The binder's two helices cover a surface of formamidopyrimidine-DNA glycosylase from Brevibacillus brevis, a DNA repair enzyme, where charged side chains surround nonpolar patches. All structures and verdicts on binding here are computed, and none has been tested experimentally.

Target sequence: PELPEVETVVRTLRGLVMGKTIERVSVHLARIVRQPDDVEAFKSLLVGQTIQDIQRRAKFIQFFLNEDVLVSHLRMEGRYGVYQADDPVEKHTHVVFHFTDGTELRYRDVRQFGTMDLFPKGKETTIGPLAKLGVEPLDKSFTPEVLGKLLKGRSTKIKPLLLNQECIVGLGNIYVDESLFKAGIHPEKPAGKLTDKEVIRLHESIVSTLQEAVEQGGSSIKSYVNGQGEMGMFQQSLLVYGRKDEACTKCGAEIIRFVVGGRGTHICPDCQKNQ

Starting binder, the first running best: MSKEQSDAQKRYILEVLKEFIEILKEMKKELEEEDPDNEIMKALIEDTLFEFKKEYEEVKKELQ

This is the structural model for those sequences.
């Protein structure tokens, strides 16, 4: 899942597991647990703790407990589901959080790429995977001025810079291309050469692209969490991505595909002039 | 955790990341052979590859 899909998962989980107390933890694939590097320690630390809050940082899910924060990364195919304890266990279930109320939160991951880290509260932002992440594009603090500062003086092409998670979190290849199209900006334009008006348009385009994706995921909330969901990205109306040789929705010109920074890139050549 | 235990964990993480990178390369090859027009899945594979390669380099740097 990308940032908008993870946001949807977080919003869904907040409605399903907030306030539940962990009675027991089962781990069937040890390598999912990265911190502590001891599955039995991981399990014993979690027992007795209550889920007090659930938040997103980049593509990470943060479960705030009494003493600790559980940081979960779904990677490509990880998913959560809430079940009754006697529901049949589906294939590829690797971690189960058993709650005192007889329900459980199950983590499934066919590819096994996902990770879980447990940190004492307050340490999760300074050590481990959250330590060097850039600005959150969905936060109110992400303003055109903040974006302008990230771009100022940079000779780096705008697309590779937007893909850099130490600058702005949560933009993958698809959403960078969609945002640049909406803003009318060529992906190879040097970041420092964007005008103030272009920075404003790019900011608006990034925020609207991600907000629309979150809203579309909201209509499928139960599907993402209860093991029945498809990836929300496949249901989105894409404007340029994956549409090589198709007509631009704004001007009718043929969408083209080429490589920028080692990544396949889709643009409308008439809407996104290289200048 | 001692420096030796921390370094051992990092070496293990590097080996896991190497395995994941090879899996994703194979997934990309299979996608190109069986469903070459699936640009959305290609993007997801490539995004994940970039994430793992970057993480690999960062962990490797911490072992210095």
């Amino acid at each position: 899942p990308e940032l908008p899909e993870v946001e949807t998962v977080v919003r869904t989980l907040r409605g399903l597991v907030m306030g539940k107390t962990i009675e027991r933890v089962s781990v069937h694939l040890a390598r999912i647990v990265r911190q502590p590097d001891d599955v039995e320690a991981f399990k014993s630390l979690l027992v007795g703790q209550t889920i007090q809050d659930i938040q997103r940082r980049a593509k990470f899910i943060q479960f705030f407990l009494n003493e600790d924060v559980l940081v979960s990364h779904l990677r490509m195919e990880g998913r959560y589901g809430v079940y009754q304890a006697d529901d049949p266990v589906e294939k590829h279930t690797h971690v189960v959080f058993h709650f005192t109320d007889g329900t459980e939160l199950r983590y499934r991951d066919v590819r096994q790429f996902g990770t879980m880290d447990l940190f004492p509260k307050g340490k999760e932002t300074t050590i481990g995977p959250l330590a060097k992440l850039g600005v959150e594009p969905l936060d109110k603090s992400f303003t055109p001025e903040v974006l302008g500062k990230l771009l100022k003086g940079r000779s780096t092409k705008i697309k590779p810079l937007l893909l850099n998670q130490e600058c702005i979190v949560g933009l993958g290849n698809i959403y960078v291309d969609e945002s640049l199209f909406k803003a009318g900006i060529h992906p190879e334009k040097p970041a420092g050469k964007l005008t103030d008006k272009e920075v404003i348009r790019l900011h608006e385009s990034i925020v609207s692209t991600l907000q629309e994706a979150v809203e579309q995921g909201g209509s499928s909330i139960k599907s993402y969490v209860n093991g029945q969901g498809e990836m929300g990205m496949f249901q989105q109306s894409l404007l340029v991505y994956g549409r090589k040789d198709e007509a631009c929705t704004k001007c009718g010109a043929e969408i083209i595909r080429f490589v920028v920074g080692g990544r396949g890139t889709h643009i409308c050549p008439d809407c996104q002039k290289n200048q | 955790m001692s420096k030796e235990q921390s370094d051992a964990q990092k070496r293990y993480i590097l080996e896991v990341l190497k395995e994941f990178i090879e899996i994703l390369k194979e997934m990309k090859k299979e996608l190109e052979e069986e469903d070459p027009d699936n640009e959305i899945m290609k993007a997801l594979i490539e995004d994940t590859l970039f994430e793992f390669k970057k993480e690999y380099e960062e962990v490797k740097k911490e072992l210095q």

Replaced residues always belong to the binder, and the partners they touch to the target.

## Position 23

Ile23, in the first helix, rests against the target's Phe113. Is Ile23 to Thr predicted to be beneficial, detrimental or neutral?

Neutral, so the running best stands. Threonine still reaches Phe113, suggesting that a smaller side chain suffices.

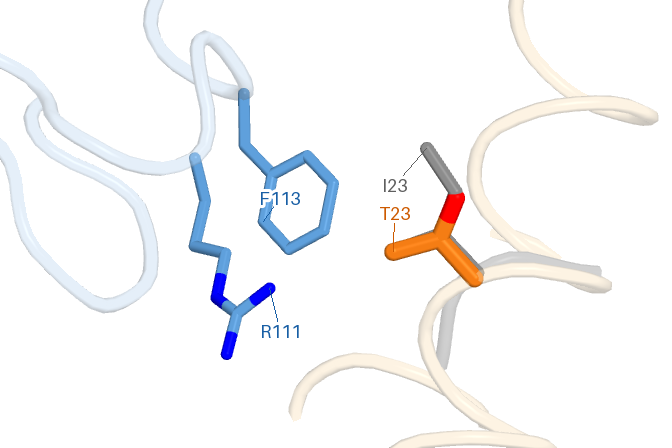
Ile23 to Thr near Arg111 and Phe113, with the old side chain gray, the new one orange and target residues blue. Here and below, any dashes link polar atoms that lie close in one sampled model; the discussion ignores those that don't recur across predictions.

## Position 9

Gln9, in the first helix, hydrogen-bonds to the backbone of Arg34 and touches Asp37. Is Gln9 to Arg likely to gain or lose affinity?

It is predicted to lose affinity and is dropped. Arginine bonds to the Arg31 backbone instead and leans on Arg34, with the binder in a different pose. It may be too long to keep the original bond.

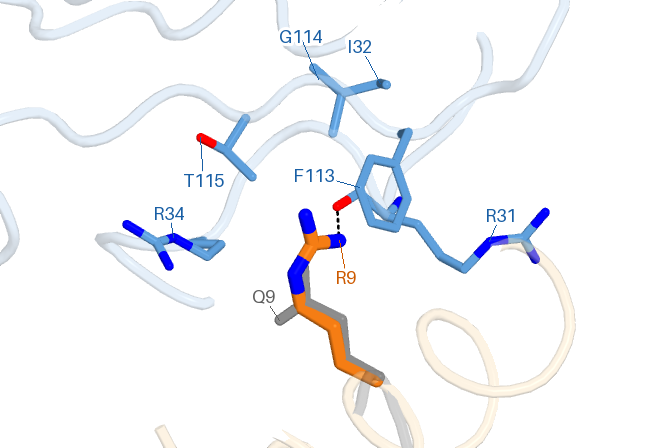
Gln9 to Arg, overlaid near the target's Arg31, Arg34 and Phe113.

## Position 59

Val59, in the second helix, has no lasting target contact. Would the binder be expected to bind better or worse after Val59 to Ile?

Better, and this becomes the running best. The binder's Glu55 gains a salt bridge to Arg34, but Ile59 makes no steady contact itself, so any effect is presumably indirect.

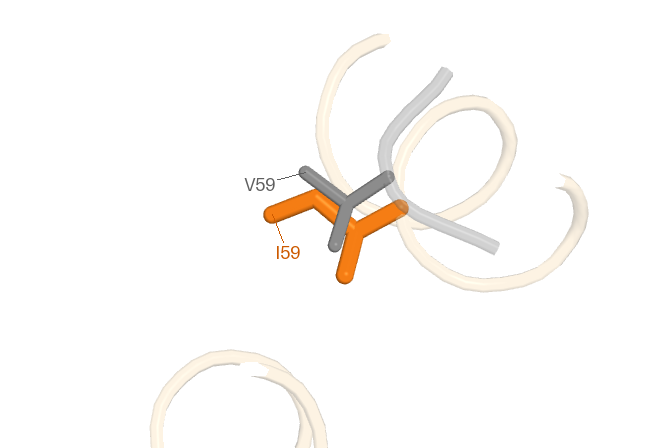
Val59 to Ile, with no target residue close enough to draw.

## Positions 13, 27 and 52

Ile13 touches Arg34, Met27 lies against Met76 and Arg111, and Phe52 meets Arg75 and Phe113. Which predicted label fits Ile13 to Thr, Met27 to Ile and Phe52 to His together?

Strongly detrimental, and none is kept. The pose changes: Thr13 meets Phe113, His52 meets Met76, and Ile27 loses touch. Weaker nonpolar packing is a plausible cause, though no single replacement can be blamed.

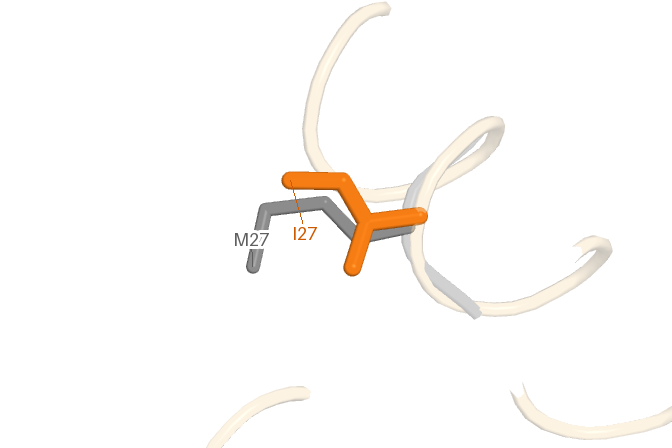
Met27 to Ile, overlaid, with no target residue close enough to draw.

## Positions 5, 41 and 44

Gln5, in the opening loop, has no steady partner, Met41 grazes Met76, and Leu44 contacts Glu2 and Met233. Should affinity rise or fall with Gln5 to Tyr, Met41 to Lys and Leu44 to Glu?

It is predicted to rise, and all three enter the running best. Tyr5 lies against Arg34 and hydrogen-bonds to Asp117, Lys41 forms a salt bridge with Glu77, and Glu44 only brushes Met76. The new polar links may help, but their shares are unknown.

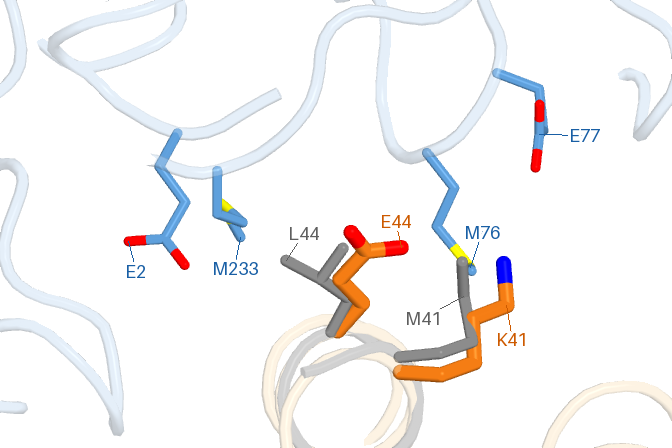
Leu44 to Glu and Met41 to Lys near the target's Glu2, Met76, Glu77 and Met233.

## Positions 27, 41 and 47

Met27 touches Met76 and Arg111, and Lys41 pairs with Glu77. Asp47, near the like-charged Glu2, contacts Gly172, bonds to the Asn173 backbone and pairs with Arg263. Is modelled binding better or worse after Met27 to Asp, Lys41 to Met and Asp47 to Ala?

Far worse, and the design is discarded. No reliable pose emerges. Removing salt bridges while putting a charge against Met76 may be too much at once.

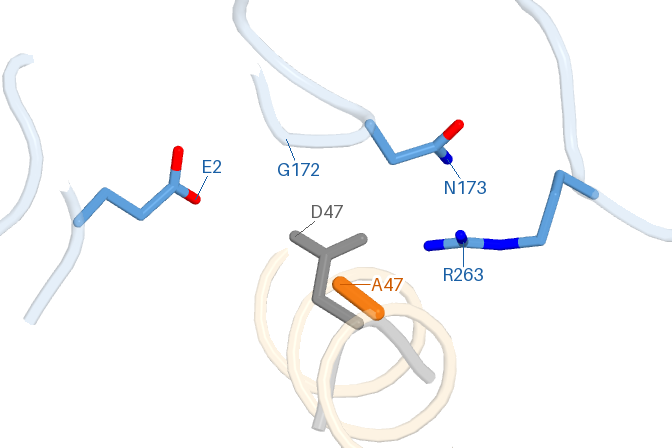
Asp47 to Ala, overlaid near the target's Glu2, Gly172, Asn173 and Arg263.

## Positions 43, 46 and 47

Ala43 sits against Ile174 and Tyr241, while Glu46 and Asp47 both pair with Arg263. Are Ala43 to Val, Glu46 to Ala and Asp47 to Pro expected to help, harm or do nothing?

They harm predicted binding greatly and are dropped. The binder cannot be placed with confidence. Arg263 loses its acidic partners, proline probably disrupts the helix, and valine may crowd its site.

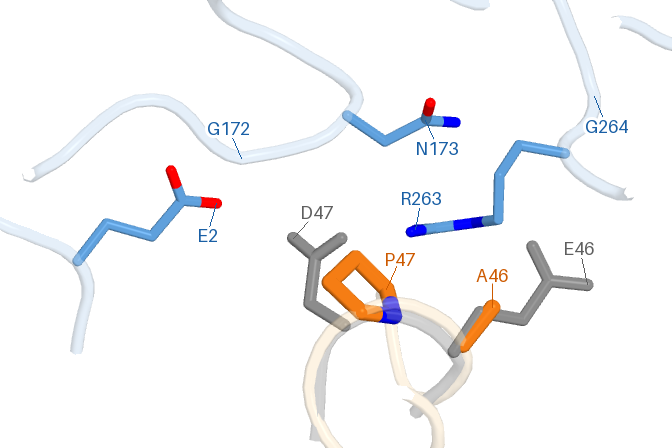
Asp47 to Pro and Glu46 to Ala, overlaid near the target's Gly172, Asn173 and Arg263.

## Positions 9, 12 and 16

Gln9 engages Arg34 and Asp37, Tyr12 rests on Arg31, and Val16 skims it. Is affinity likely to change with Gln9 to His, Tyr12 to Gln and Val16 to Ile?

It is predicted to hold, so the running best stays. His9 keeps glutamine's contacts. Gln12 lets go of Arg31 while Ile16 settles against it, perhaps compensating.

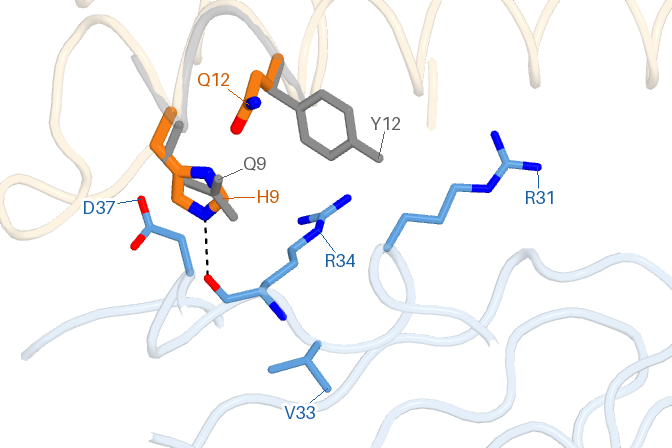
Gln9 to His and Tyr12 to Gln near the target's Arg31, Arg34 and Asp37.

## Position 9 alone

Would modelled binding be better or worse with only Gln9 to His, at the contact with Arg34 and Asp37?

Neither, and it is not adopted. Histidine keeps the backbone bond and the Asp37 contact, probably because its reach, unlike arginine's, resembles glutamine's.

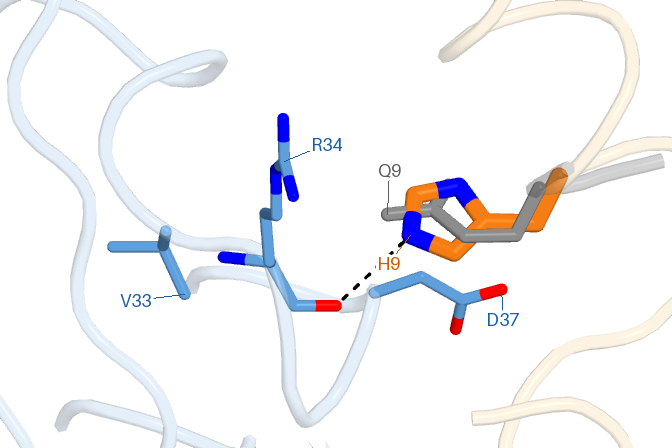
Gln9 to His near the target's Val33, Arg34 and Asp37.

## Position 23 again

Ile23 now only grazes Arg111 and Phe113. What label does the prediction give Ile23 to Thr here?

Neutral again, and isoleucine stays. Threonine just brushes Phe113, so this position seems peripheral.

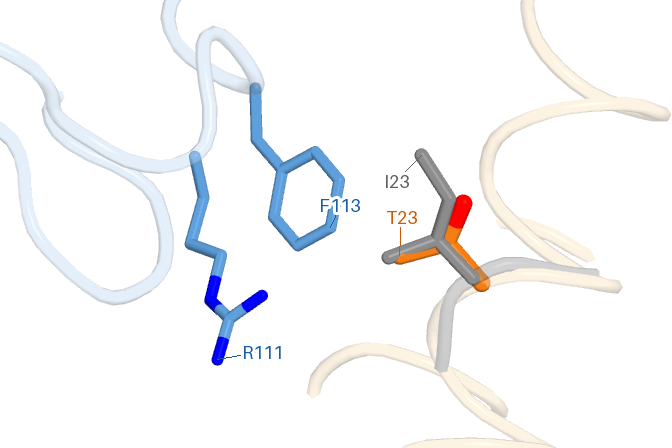
Ile23 to Thr beside the target's Arg111 and Phe113.

## Positions 4, 12 and 20

Glu4 touches Ile127, Tyr12 touches Arg31, and Phe20 spans Arg31 and Phe113. Do Glu4 to Gly, Tyr12 to Glu and Phe20 to His gain or lose affinity?

Neither, by prediction, and none is kept. Gly4's backbone bonds to Gln35, Glu12 finds no steady partner, and His20 retains only Phe113. The binder's Ile23 now leans on Phe113 too, possibly offsetting the losses.

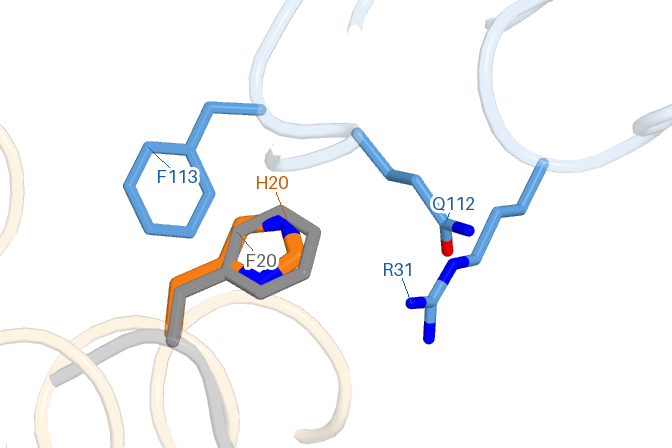
Phe20 to His near the target's Arg31, Gln112 and Phe113.

## Position 16

Val16 scarcely reaches Arg31. Should the binder bind better or worse after Val16 to Ile alone?

Modelled binding is similar, so valine stays. The larger isoleucine makes fuller contact with Arg31, which apparently adds little.

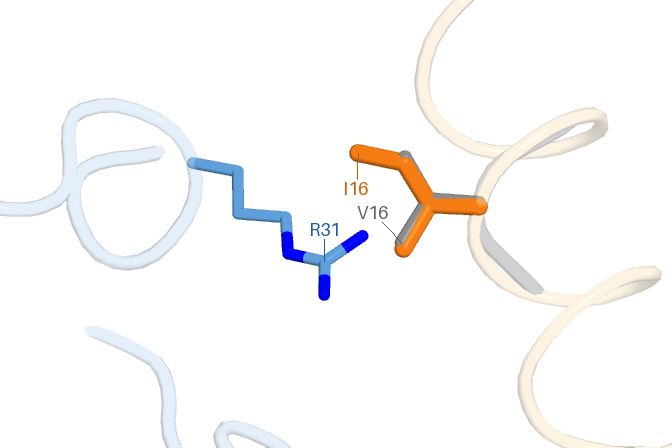
Val16 to Ile beside the target's Arg31.

## Position 42

Lys42, in the second helix, lies near the similarly positive Arg257. Is Lys42 to Leu predicted to be beneficial, detrimental or neutral?

Neutral, and it is not carried forward. Leucine removes the like charge and only skims Arg257, so the repulsion was probably mild.

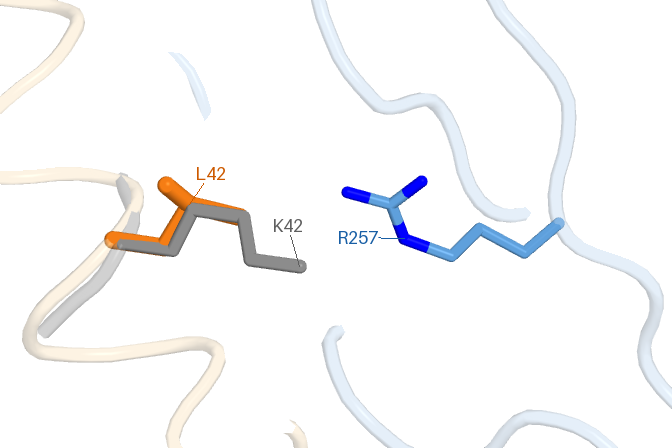
Lys42 to Leu beside the target's Arg257.

## Positions 39, 45 and 52

Glu39 pairs with Arg257 and touches Tyr241, Gly242 and His266. Ile45 brushes Met76, and Phe52 meets Arg75 and Phe113. Where does affinity go with Glu39 to Trp, Ile45 to Val and Phe52 to Tyr?

It is predicted to fall sharply, and all are dropped. Trp39 keeps only Tyr241 and Gly242, Val45 still brushes Met76, and Tyr52 keeps its partners and adds a bond to the Phe113 backbone. The lost salt bridge is a likely culprit, though it is not isolated.

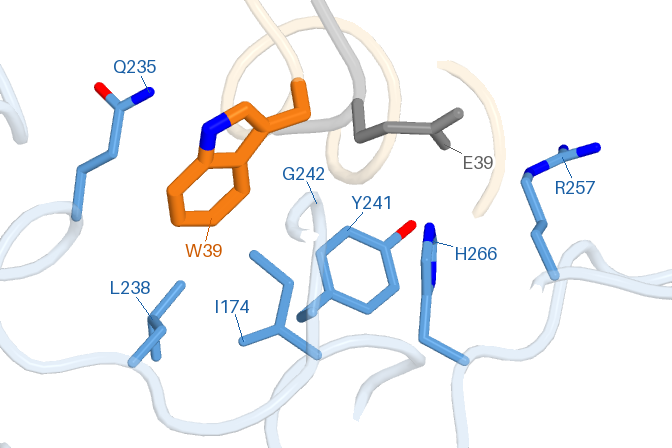
Glu39 to Trp near the target's Tyr241, Gly242, Arg257 and His266.

## Positions 4, 41 and 58

Glu4 touches Ile127, Lys41 pairs with Glu77, and Glu58 sits near the like-charged Glu166. Is predicted binding better or worse after Glu4 to Tyr, Lys41 to Gln and Glu58 to Lys?

About the same, leaving the running best unchanged. Tyr4 spreads over Gln35, Phe119, Pro120 and Ile127, Gln41 gives up the salt bridge, and Lys58 only grazes Ala131 and Glu166. Gains and losses may cancel, or each may matter little.

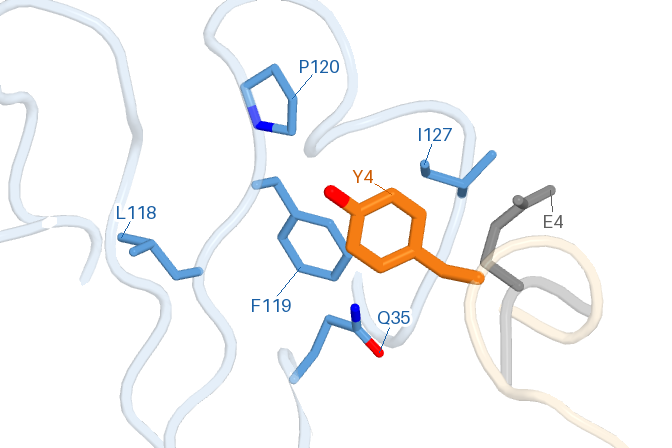
Glu4 to Tyr near the target's Gln35, Phe119, Pro120 and Ile127.

## Position 2

Ser2, in the opening loop, has no steady partner. How is Ser2 to Thr expected to rate?

Neutral, and serine stays. Threonine also makes no lasting contact, which likely explains the tie.

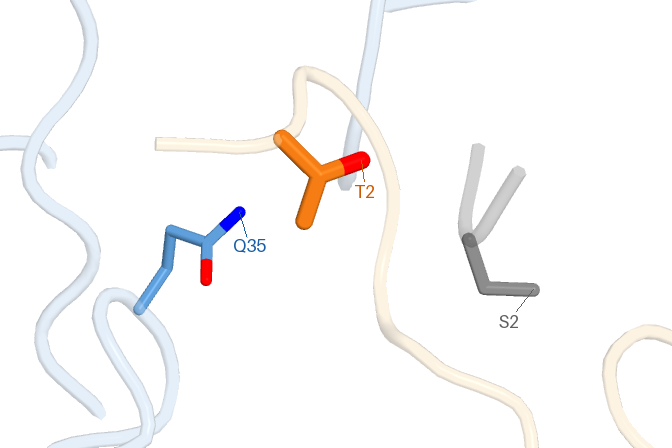
Ser2 to Thr, overlaid near the target's Gln35.

## Position 58

Glu58, late in the second helix, lies near the negative Glu166. Is Glu58 to Ile likely to gain or lose affinity?

Predicted affinity holds, and glutamate stays. Isoleucine has no steady partner. Together with the lysine result, this suggests that charge matters little here.

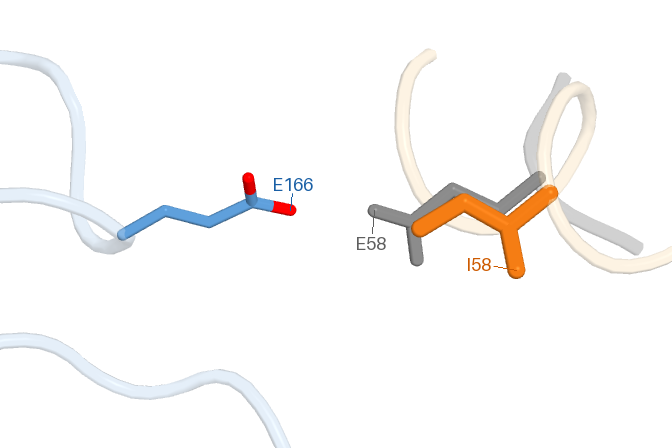
Glu58 to Ile beside the target's Glu166.

## What the target wants

The overall best carries Val59 to Ile, Gln5 to Tyr, Met41 to Lys and Leu44 to Glu, and has a confident predicted interface with better modelled binding than the start.

Final sequence: MSKEYSDAQKRYILEVLKEFIEILKEMKKELEEEDPDNEIKKAEIEDTLFEFKKEYEEIKKELQ

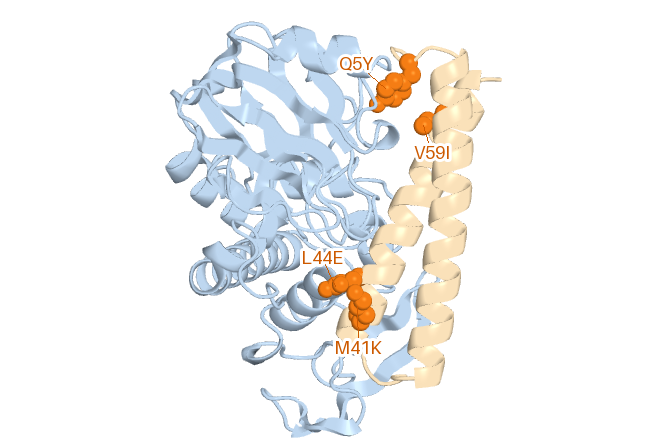
The final complex, with the target pale blue, the binder pale orange and changed side chains as orange spheres.

The predictions favor an acidic second helix, with binder Glu39 facing Arg257, Glu46 and Asp47 facing Arg263, and Glu51 and Glu55 facing Arg75. They also favor nonpolar contacts: binder Leu24 and Phe52 on Phe113, Met27 on Met76, and Ile40 and small Ala43 on Ile174. This rests on modelled contacts and combined replacements, as does the case for Tyr5, Lys41 and Glu44. Binder position 9 suits glutamine or histidine bonded to the Arg34 backbone, and position 59 prefers isoleucine to valine.

Binder positions 2, 4, 12, 16, 20, 23, 42 and 58 tolerate the changes tried. The predictions argue against arginine at 9, a mid-helix proline, and combinations that remove the acids at 39, 46 or 47 or replace Met27 or Phe52.